The target was the flagellar protein FliS from a Planctomycetaceae bacterium: MSGLSAYQQVSTRQLTRIDLLVALYDTTLRSLKRGATLLIQSADEEFQQERLKATRLLLGLLSGIDPEYDEIAKNTYRLVIFALDQISEHSPRHWESAHEVISQLREGFHAIRAEANRLQATGEIPDIQAESNISLSVG

The starting design was a 64-residue minibinder: MKSLSAKELLKRYKEIRKKKKKSPEEIEKAFAEIIKDLAEDEEDPEVKELLYELYEAYKERISN

Structure prediction before any mutation:
Amino acid sequence: MSGLSAYQQVSTRQLTRIDLLVALYDTTLRSLKRGATLLIQSADEEFQQERLKATRLLLGLLSGIDPEYDEIAKNTYRLVIFALDQISEHSPRHWESAHEVISQLREGFHAIRAEANRLQATGEIPDIQAESNISLSVG
Amino acid sequence: MKSLSAKELLKRYKEIRKKKKKSPEEIEKAFAEIIKDLAEDEEDPEVKELLYELYEAYKERISN
């Protein structure tokens, strides 16, 4: 019983942080797509509000990345910076570029999450620091 | 926060990271305060709640 409880406590805390990151990525992607659509529709007031939302979401993602941690974290940091720069443009093409970059980061995170879940199912507990280094580099 | 200030917000994030002599706790606290400010400014309730959840995650880490 105590071994199962300890396993559940560790898994719940890890999954909560992973679930939050997934929610941040998914919400960001929806906002990036909506912003490009609003630009195509020439809905300027709604677009400016969406740009503020997307900027806040991207900064939320950026806050979890330490670019000095390793090379993967550095590249992830640079890609989020690139996305921030792209949405500063009043251009659907730039917003679509930001969406593509963030989508690629999200897909990489899902691959890491699937591997972590597989290791937990086999009774191995993944190194949380290694998972954070690849996906979040969260301090 | 305004979309025109995205470069300013990014500058603040980079300044926090540049202070390498700060403890990890001090760095996390600085980011937590920025995230809280972003959440308070956000009008979309789903995004506002998500940013507050991120803030709480930072706060829990600092307390431990």

The site was a largely helical face of FliS, where Leu20, Leu24, Leu57, Leu59 and Leu62 offered nonpolar surface alongside Ser63 and the basic residues Arg13, Lys53 and Arg56. The binder met it with three helices and the loop between the second and third. All structures and changes in binding described here were computed, and none was measured.

For the E42W and E53F variant, predicted affinity fell far below that of the starting design. Binder Glu42, in the loop, had lain against target Lys53 and Arg56 and formed a salt bridge with the latter, while Glu53 in helix 3 only grazed target Leu20. The variant could not be placed reliably on FliS, so its contacts were unknown. Tryptophan cannot form that salt bridge, which offered one explanation, although either replacement could have been responsible.

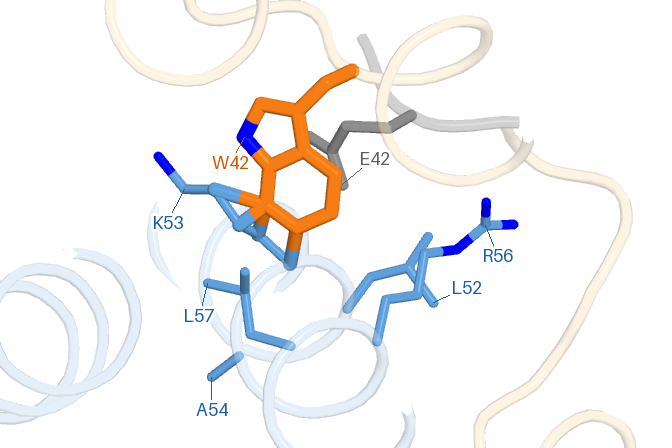
The E42W replacement near target Lys53 and Arg56, with the old side chain in gray, the new one in orange and target residues in blue. In every panel, a dashed line is a polar contact in that particular model; only those that persist from model to model count as bonds in the text.

With L50F, the binder was predicted to be much looser than the starting design. Binder Leu50, in helix 3, had rested on a patch formed by target Leu20, Ala23, Leu24 and Thr27. With phenylalanine there, no dependable binding arrangement emerged. Because both residues are hydrophobic, the patch probably could not accommodate the larger, rigid ring.

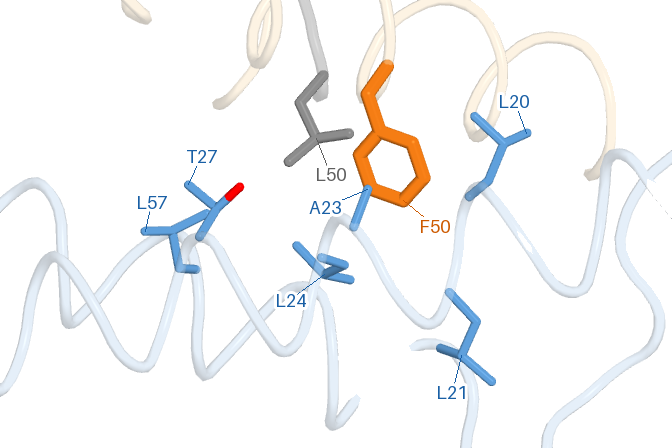
The L50F replacement with target Leu20, Ala23, Leu24 and Thr27.

Binding was next examined for K2V with L10W, and the computed result was a large loss relative to the starting design. Binder Lys2, near the amino terminus, had scarcely reached target Leu52, whereas Leu10 in helix 1 packed against target Ile81. The modelled complex was too uncertain to interpret. A bulky indole might have crowded the surface around Ile81, but its effect was not separated from that of K2V.

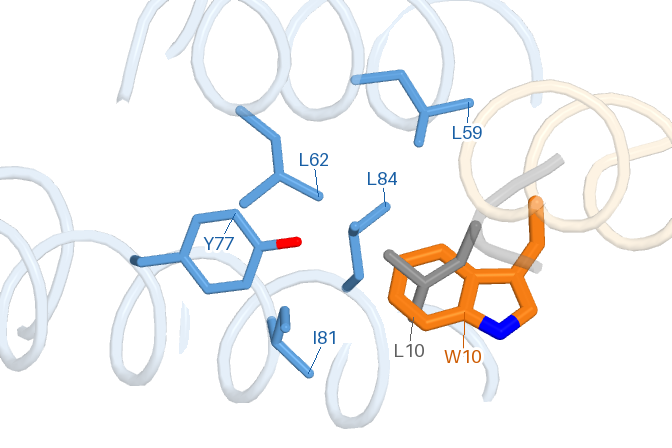
The L10W replacement with target Leu59, Leu62, Tyr77, Ile81 and Leu84.

For the D41S and V47Q variant, modelled affinity dropped steeply from the starting level. Binder Asp41 in helix 2 had made only glancing contact with target Arg56, while Val47 in helix 3 sat against target Lys53 and Leu57. No trustworthy pose was obtained. Putting a longer, polar side chain against a leucine was a plausible cost, as was removing a negative charge near an arginine.

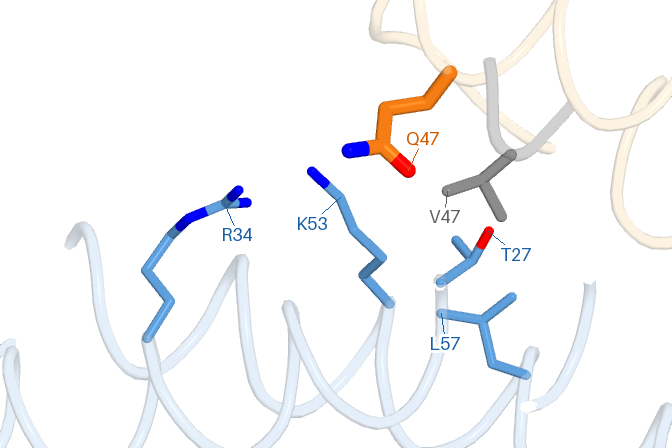
The V47Q replacement with target Thr27, Arg34, Lys53 and Leu57.

The L38M variant was predicted to bind more tightly than the starting design and became the best design so far. In helix 2, binder Met38 packed against target Arg56 and Leu59, just as leucine had. Elsewhere, binder Arg17 no longer packed on target Asp66, nor binder Ile35 on target Ser63. The contacts therefore did not explain the gain, though the flexible, unbranched methionine may have fitted more comfortably against the leucine and the aliphatic part of the arginine.

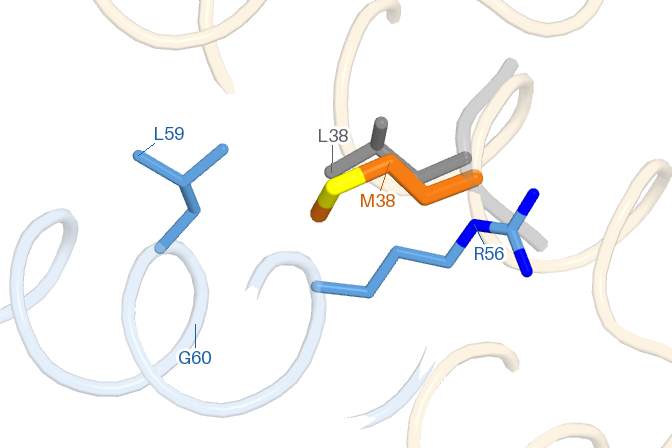
The L38M replacement with target Arg56, Leu59 and Gly60.

Combining L10F with L50V on the Met38 background gave a large predicted loss relative to the best design so far. Binder Leu10 had been in light contact with target Leu59, Leu62, Ile81 and Leu84, and Leu50 still covered the patch around target Leu24. The variant had no well-defined position on the target. Taken with L50F, this suggested that position 50 needed something close to leucine in size and shape, although the aromatic ring at position 10 could also have caused the loss.

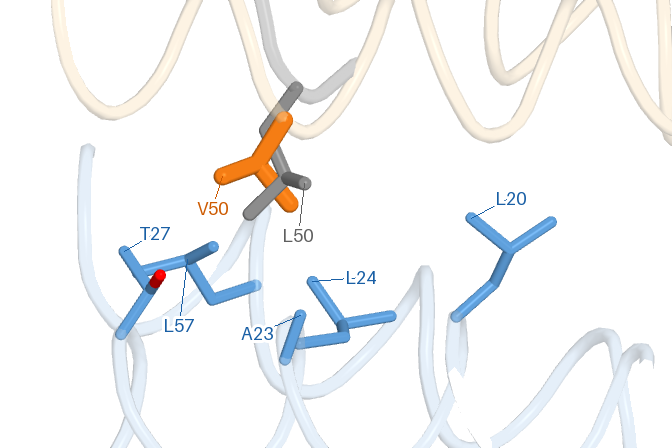
The L50V replacement with target Leu20, Ala23, Leu24 and Thr27.

For the D44N variant, predicted affinity fell below that of the best design so far. Binder Asp44, in the loop before helix 3, had packed against target Lys53 and formed a salt bridge with it. Asparagine only brushed the lysine. Since the two side chains are nearly the same size, the comparison pointed to the negative charge as the useful feature.

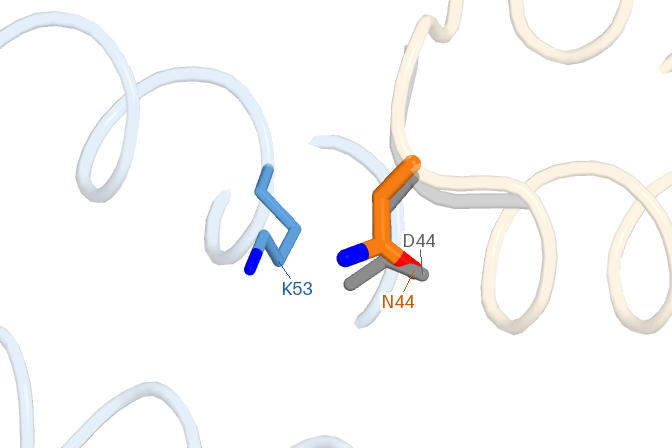
The D44N replacement beside target Lys53.

With L9A and K20I, binding was expected to be far looser than for the best design so far. Binder Leu9 in helix 1 had packed against target Leu59, while Lys20, in a loop, had only marginal contact with target Glu68. The prediction did not settle on a credible complex. Alanine would have removed most of a leucine-to-leucine contact, but a contribution from K20I could not be excluded.

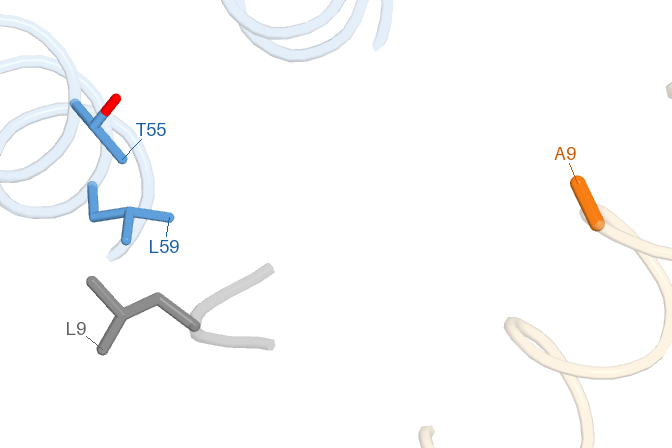
The L9A replacement, laid onto the earlier design's pose, with target Thr55 and Leu59.

Pairing E46S with R61A resulted in a large computed loss of binding against the best design so far. Both positions lay in helix 3, where binder Glu46 just reached target Arg30 and binder Arg61 sat close to the like-charged target Arg17. Removing that repulsion might have been expected to help, yet the variant could not be positioned with confidence. The earlier contacts did not account for so large a loss.

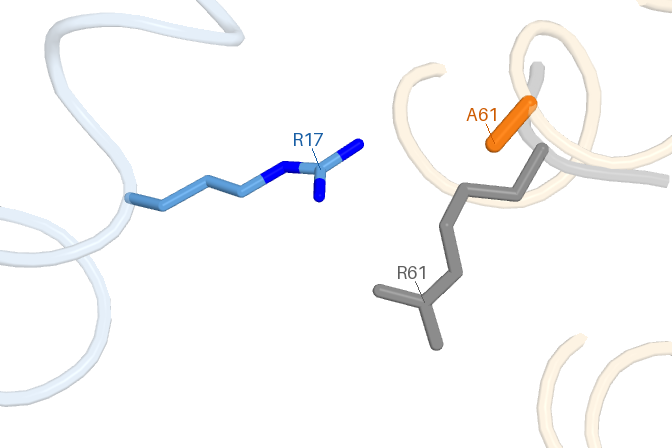
The R61A replacement, laid onto the earlier design's pose, with target Arg17.

For the L51F variant, predicted affinity stayed about level with the best design so far. Binder Leu51 in helix 3 had packed against target Arg56, and phenylalanine reached both Arg56 and Leu57. Meanwhile, binder Glu42 stopped packing on Arg56, so the changes may have offset each other. Position 51 evidently had room for a ring, unlike its neighbor at 50, but leucine was retained.

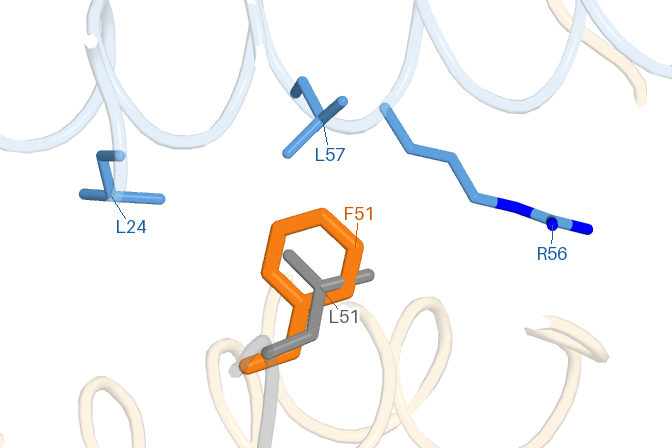
The L51F replacement with target Leu24, Arg56 and Leu57.

The F31T and Y58N variant was predicted to bind much more tightly and became the best design so far. Binder Phe31 in helix 2 and Tyr58 in helix 3 had both packed on target Ser63, with the tyrosine also hydrogen bonding to its side chain and backbone. The smaller replacements hardly touched it. Binder Ala6 gained packing on target Leu52, while binder Arg17 lost a hydrogen bond to the backbone of target Ile65. These mostly lost contacts did not explain the gain. Removing two rings from around a small serine may have let the binder seat differently, but neither replacement could be credited alone.

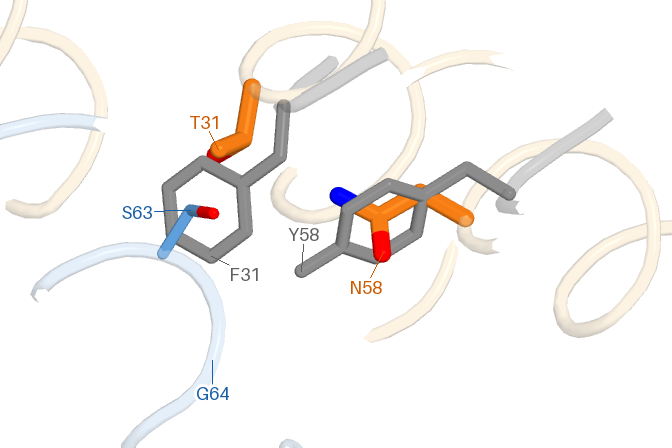
The Y58N and F31T replacements with target Ser63 and Gly64.

Introducing T31L into that design gave a predicted loss of binding relative to the best design so far. Binder Thr31 had grazed target Ser63, whereas leucine made no lasting contact with FliS. Binder Ile35 gained packing on Ser63 and binder Leu50 on target Leu24, without rescuing the result. The preference for threonine was thus probably indirect, perhaps reflecting how a smaller residue fitted within the binder.

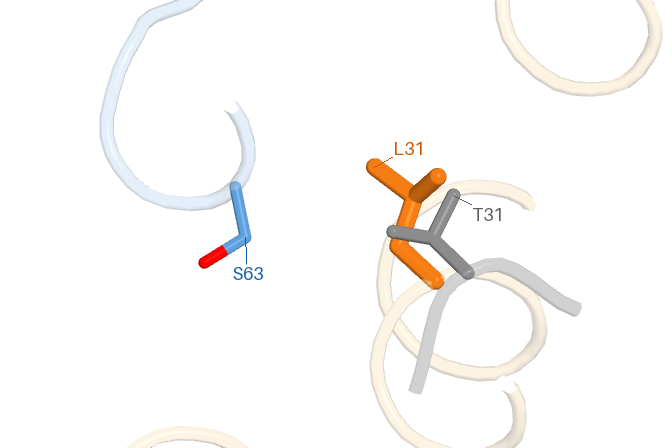
The T31L replacement near target Ser63.

For the Y13F and E43D variant, modelled affinity declined relative to the best design so far. In helix 1, binder Phe13 kept the tyrosine's packing against target Leu59, Leu62 and Ser63 but lacked its hydrogen bond to the Ser63 backbone. In the loop, Asp43 lost the faint contact that Glu43 had made with target Gln49, and binder Ile35 again gained packing on Ser63. The missing hydroxyl was the likelier cause, although it was not tested alone.

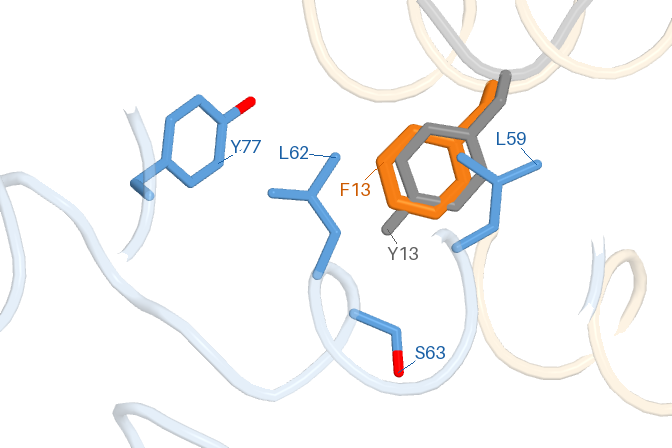
The Y13F replacement with target Leu59, Leu62, Ser63 and Tyr77.

With K19D and N58K, binding was expected to be tighter, and the variant became the best design so far. Binder position 19, in a loop, made no stable target contact with either residue. Lys58, unlike the shorter asparagine, packed on target Ser63 and hydrogen bonded to its backbone. Binder Leu9 also gained packing on target Arg56, and binder Leu50 on target Leu24. Lysine may have recovered the reach of the original tyrosine without the bulky ring, though K19D could have contributed indirectly.

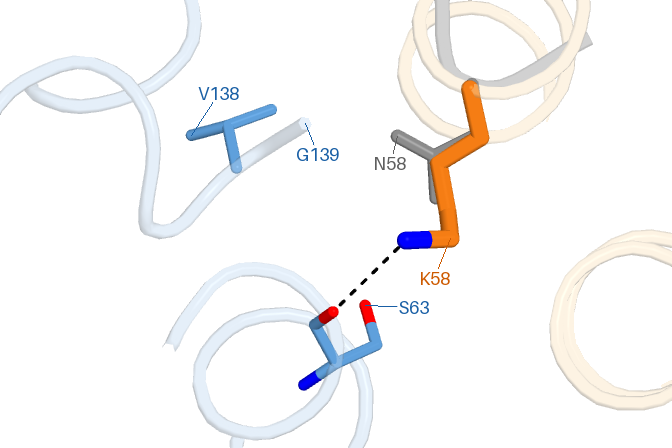
The N58K replacement with target Ser63, Val138 and Gly139.

For V47L with N64K, the computed result was weaker binding than the best design so far. Binder Leu47 packed on target Lys53 and Leu57 as valine had, and the terminal position 64 stayed clear of the target throughout. Binder Asp44, however, lost its packing on Lys53. The larger leucine may have disturbed that neighboring contact, consistent with the earlier result for the variant containing V47Q, although neither replacement was isolated.

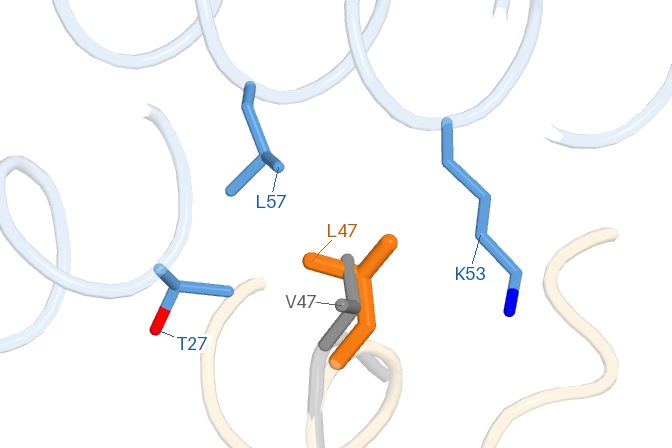
The V47L replacement with target Thr27, Lys53 and Leu57.

For the L9N and L51M variant, predicted affinity fell far below that of the best design so far. Binder Leu9 had packed on target Arg56 and Leu59, but asparagine only skimmed Leu59. Binder Met51 packed on target Leu57 in place of Arg56. Binder Tyr13 shifted its hydrogen bond from the backbone of target Ser63 to that of Leu62 and gained packing on Tyr77. Binder Arg17 formed a salt bridge with target Asp66, while binder Leu54 lost target Leu24. As with L9A, the loss of a sizeable hydrophobic residue at position 9 was a plausible cause, though L51M might have contributed.

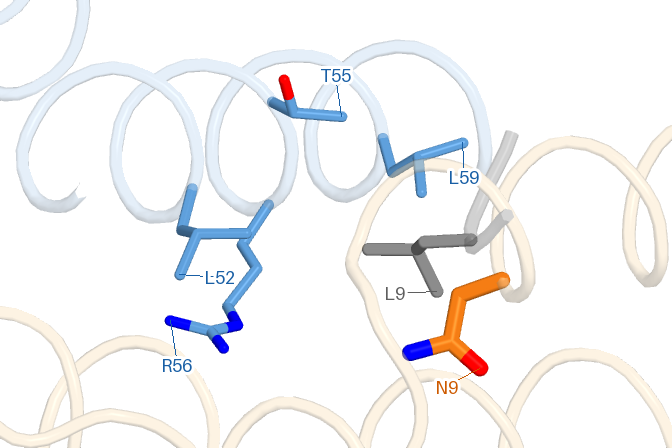
The L9N replacement with target Leu52, Thr55, Arg56 and Leu59.

The best design overall carried K19D, F31T, L38M and Y58K, the last reached by way of asparagine. It had a confidently modelled interface and was predicted to bind far better than the starting design. Its sequence was: MKSLSAKELLKRYKEIRKDKKKSPEEIEKATAEIIKDMAEDEEDPEVKELLYELYEAKKERISN

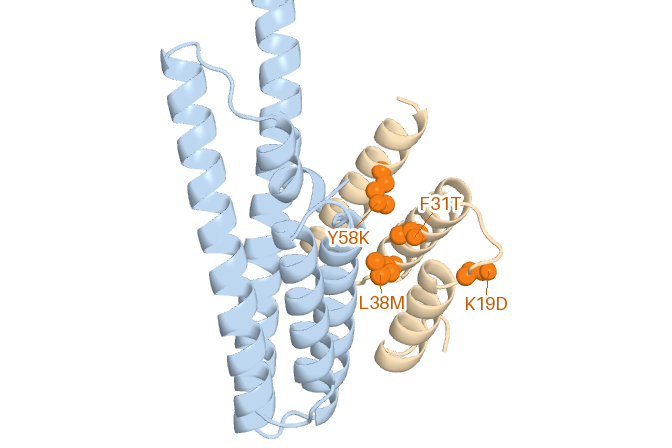
The final complex, with the target in pale blue, the binder in pale orange and side chains that differ from the start as orange spheres.

The predictions favored a binder with closely fitted nonpolar side chains on the leucine-rich face of FliS. Binder Leu9, Leu10, Tyr13 and Met38 gathered around target Leu59, while Val47, Leu50 and Leu54 covered the surface including target Leu24, Thr27 and Leu57. Single replacements supported methionine at 38 and leucine at 50, and showed that 51 tolerated phenylalanine. Paired replacements suggested, less firmly, keeping leucine at 9 and 10 and valine at 47.

The predictions also favored acidic residues facing the target's basic ones, most clearly binder Asp44 at Lys53. Binder Glu42, Glu46 and Glu60 likewise paired with target Arg56, Arg30 and Arg13. Around target Ser63, the preferred combination was backbone hydrogen bonding from binder Tyr13 and Lys58, with a small threonine at 31. The changes to avoid were a ring at 50, neutralizing Asp44, leucine at 31 and, more tentatively, rings at 10, small or polar residues at 9, loss of the Tyr13 hydroxyl and the original aromatic pair at 31 and 58.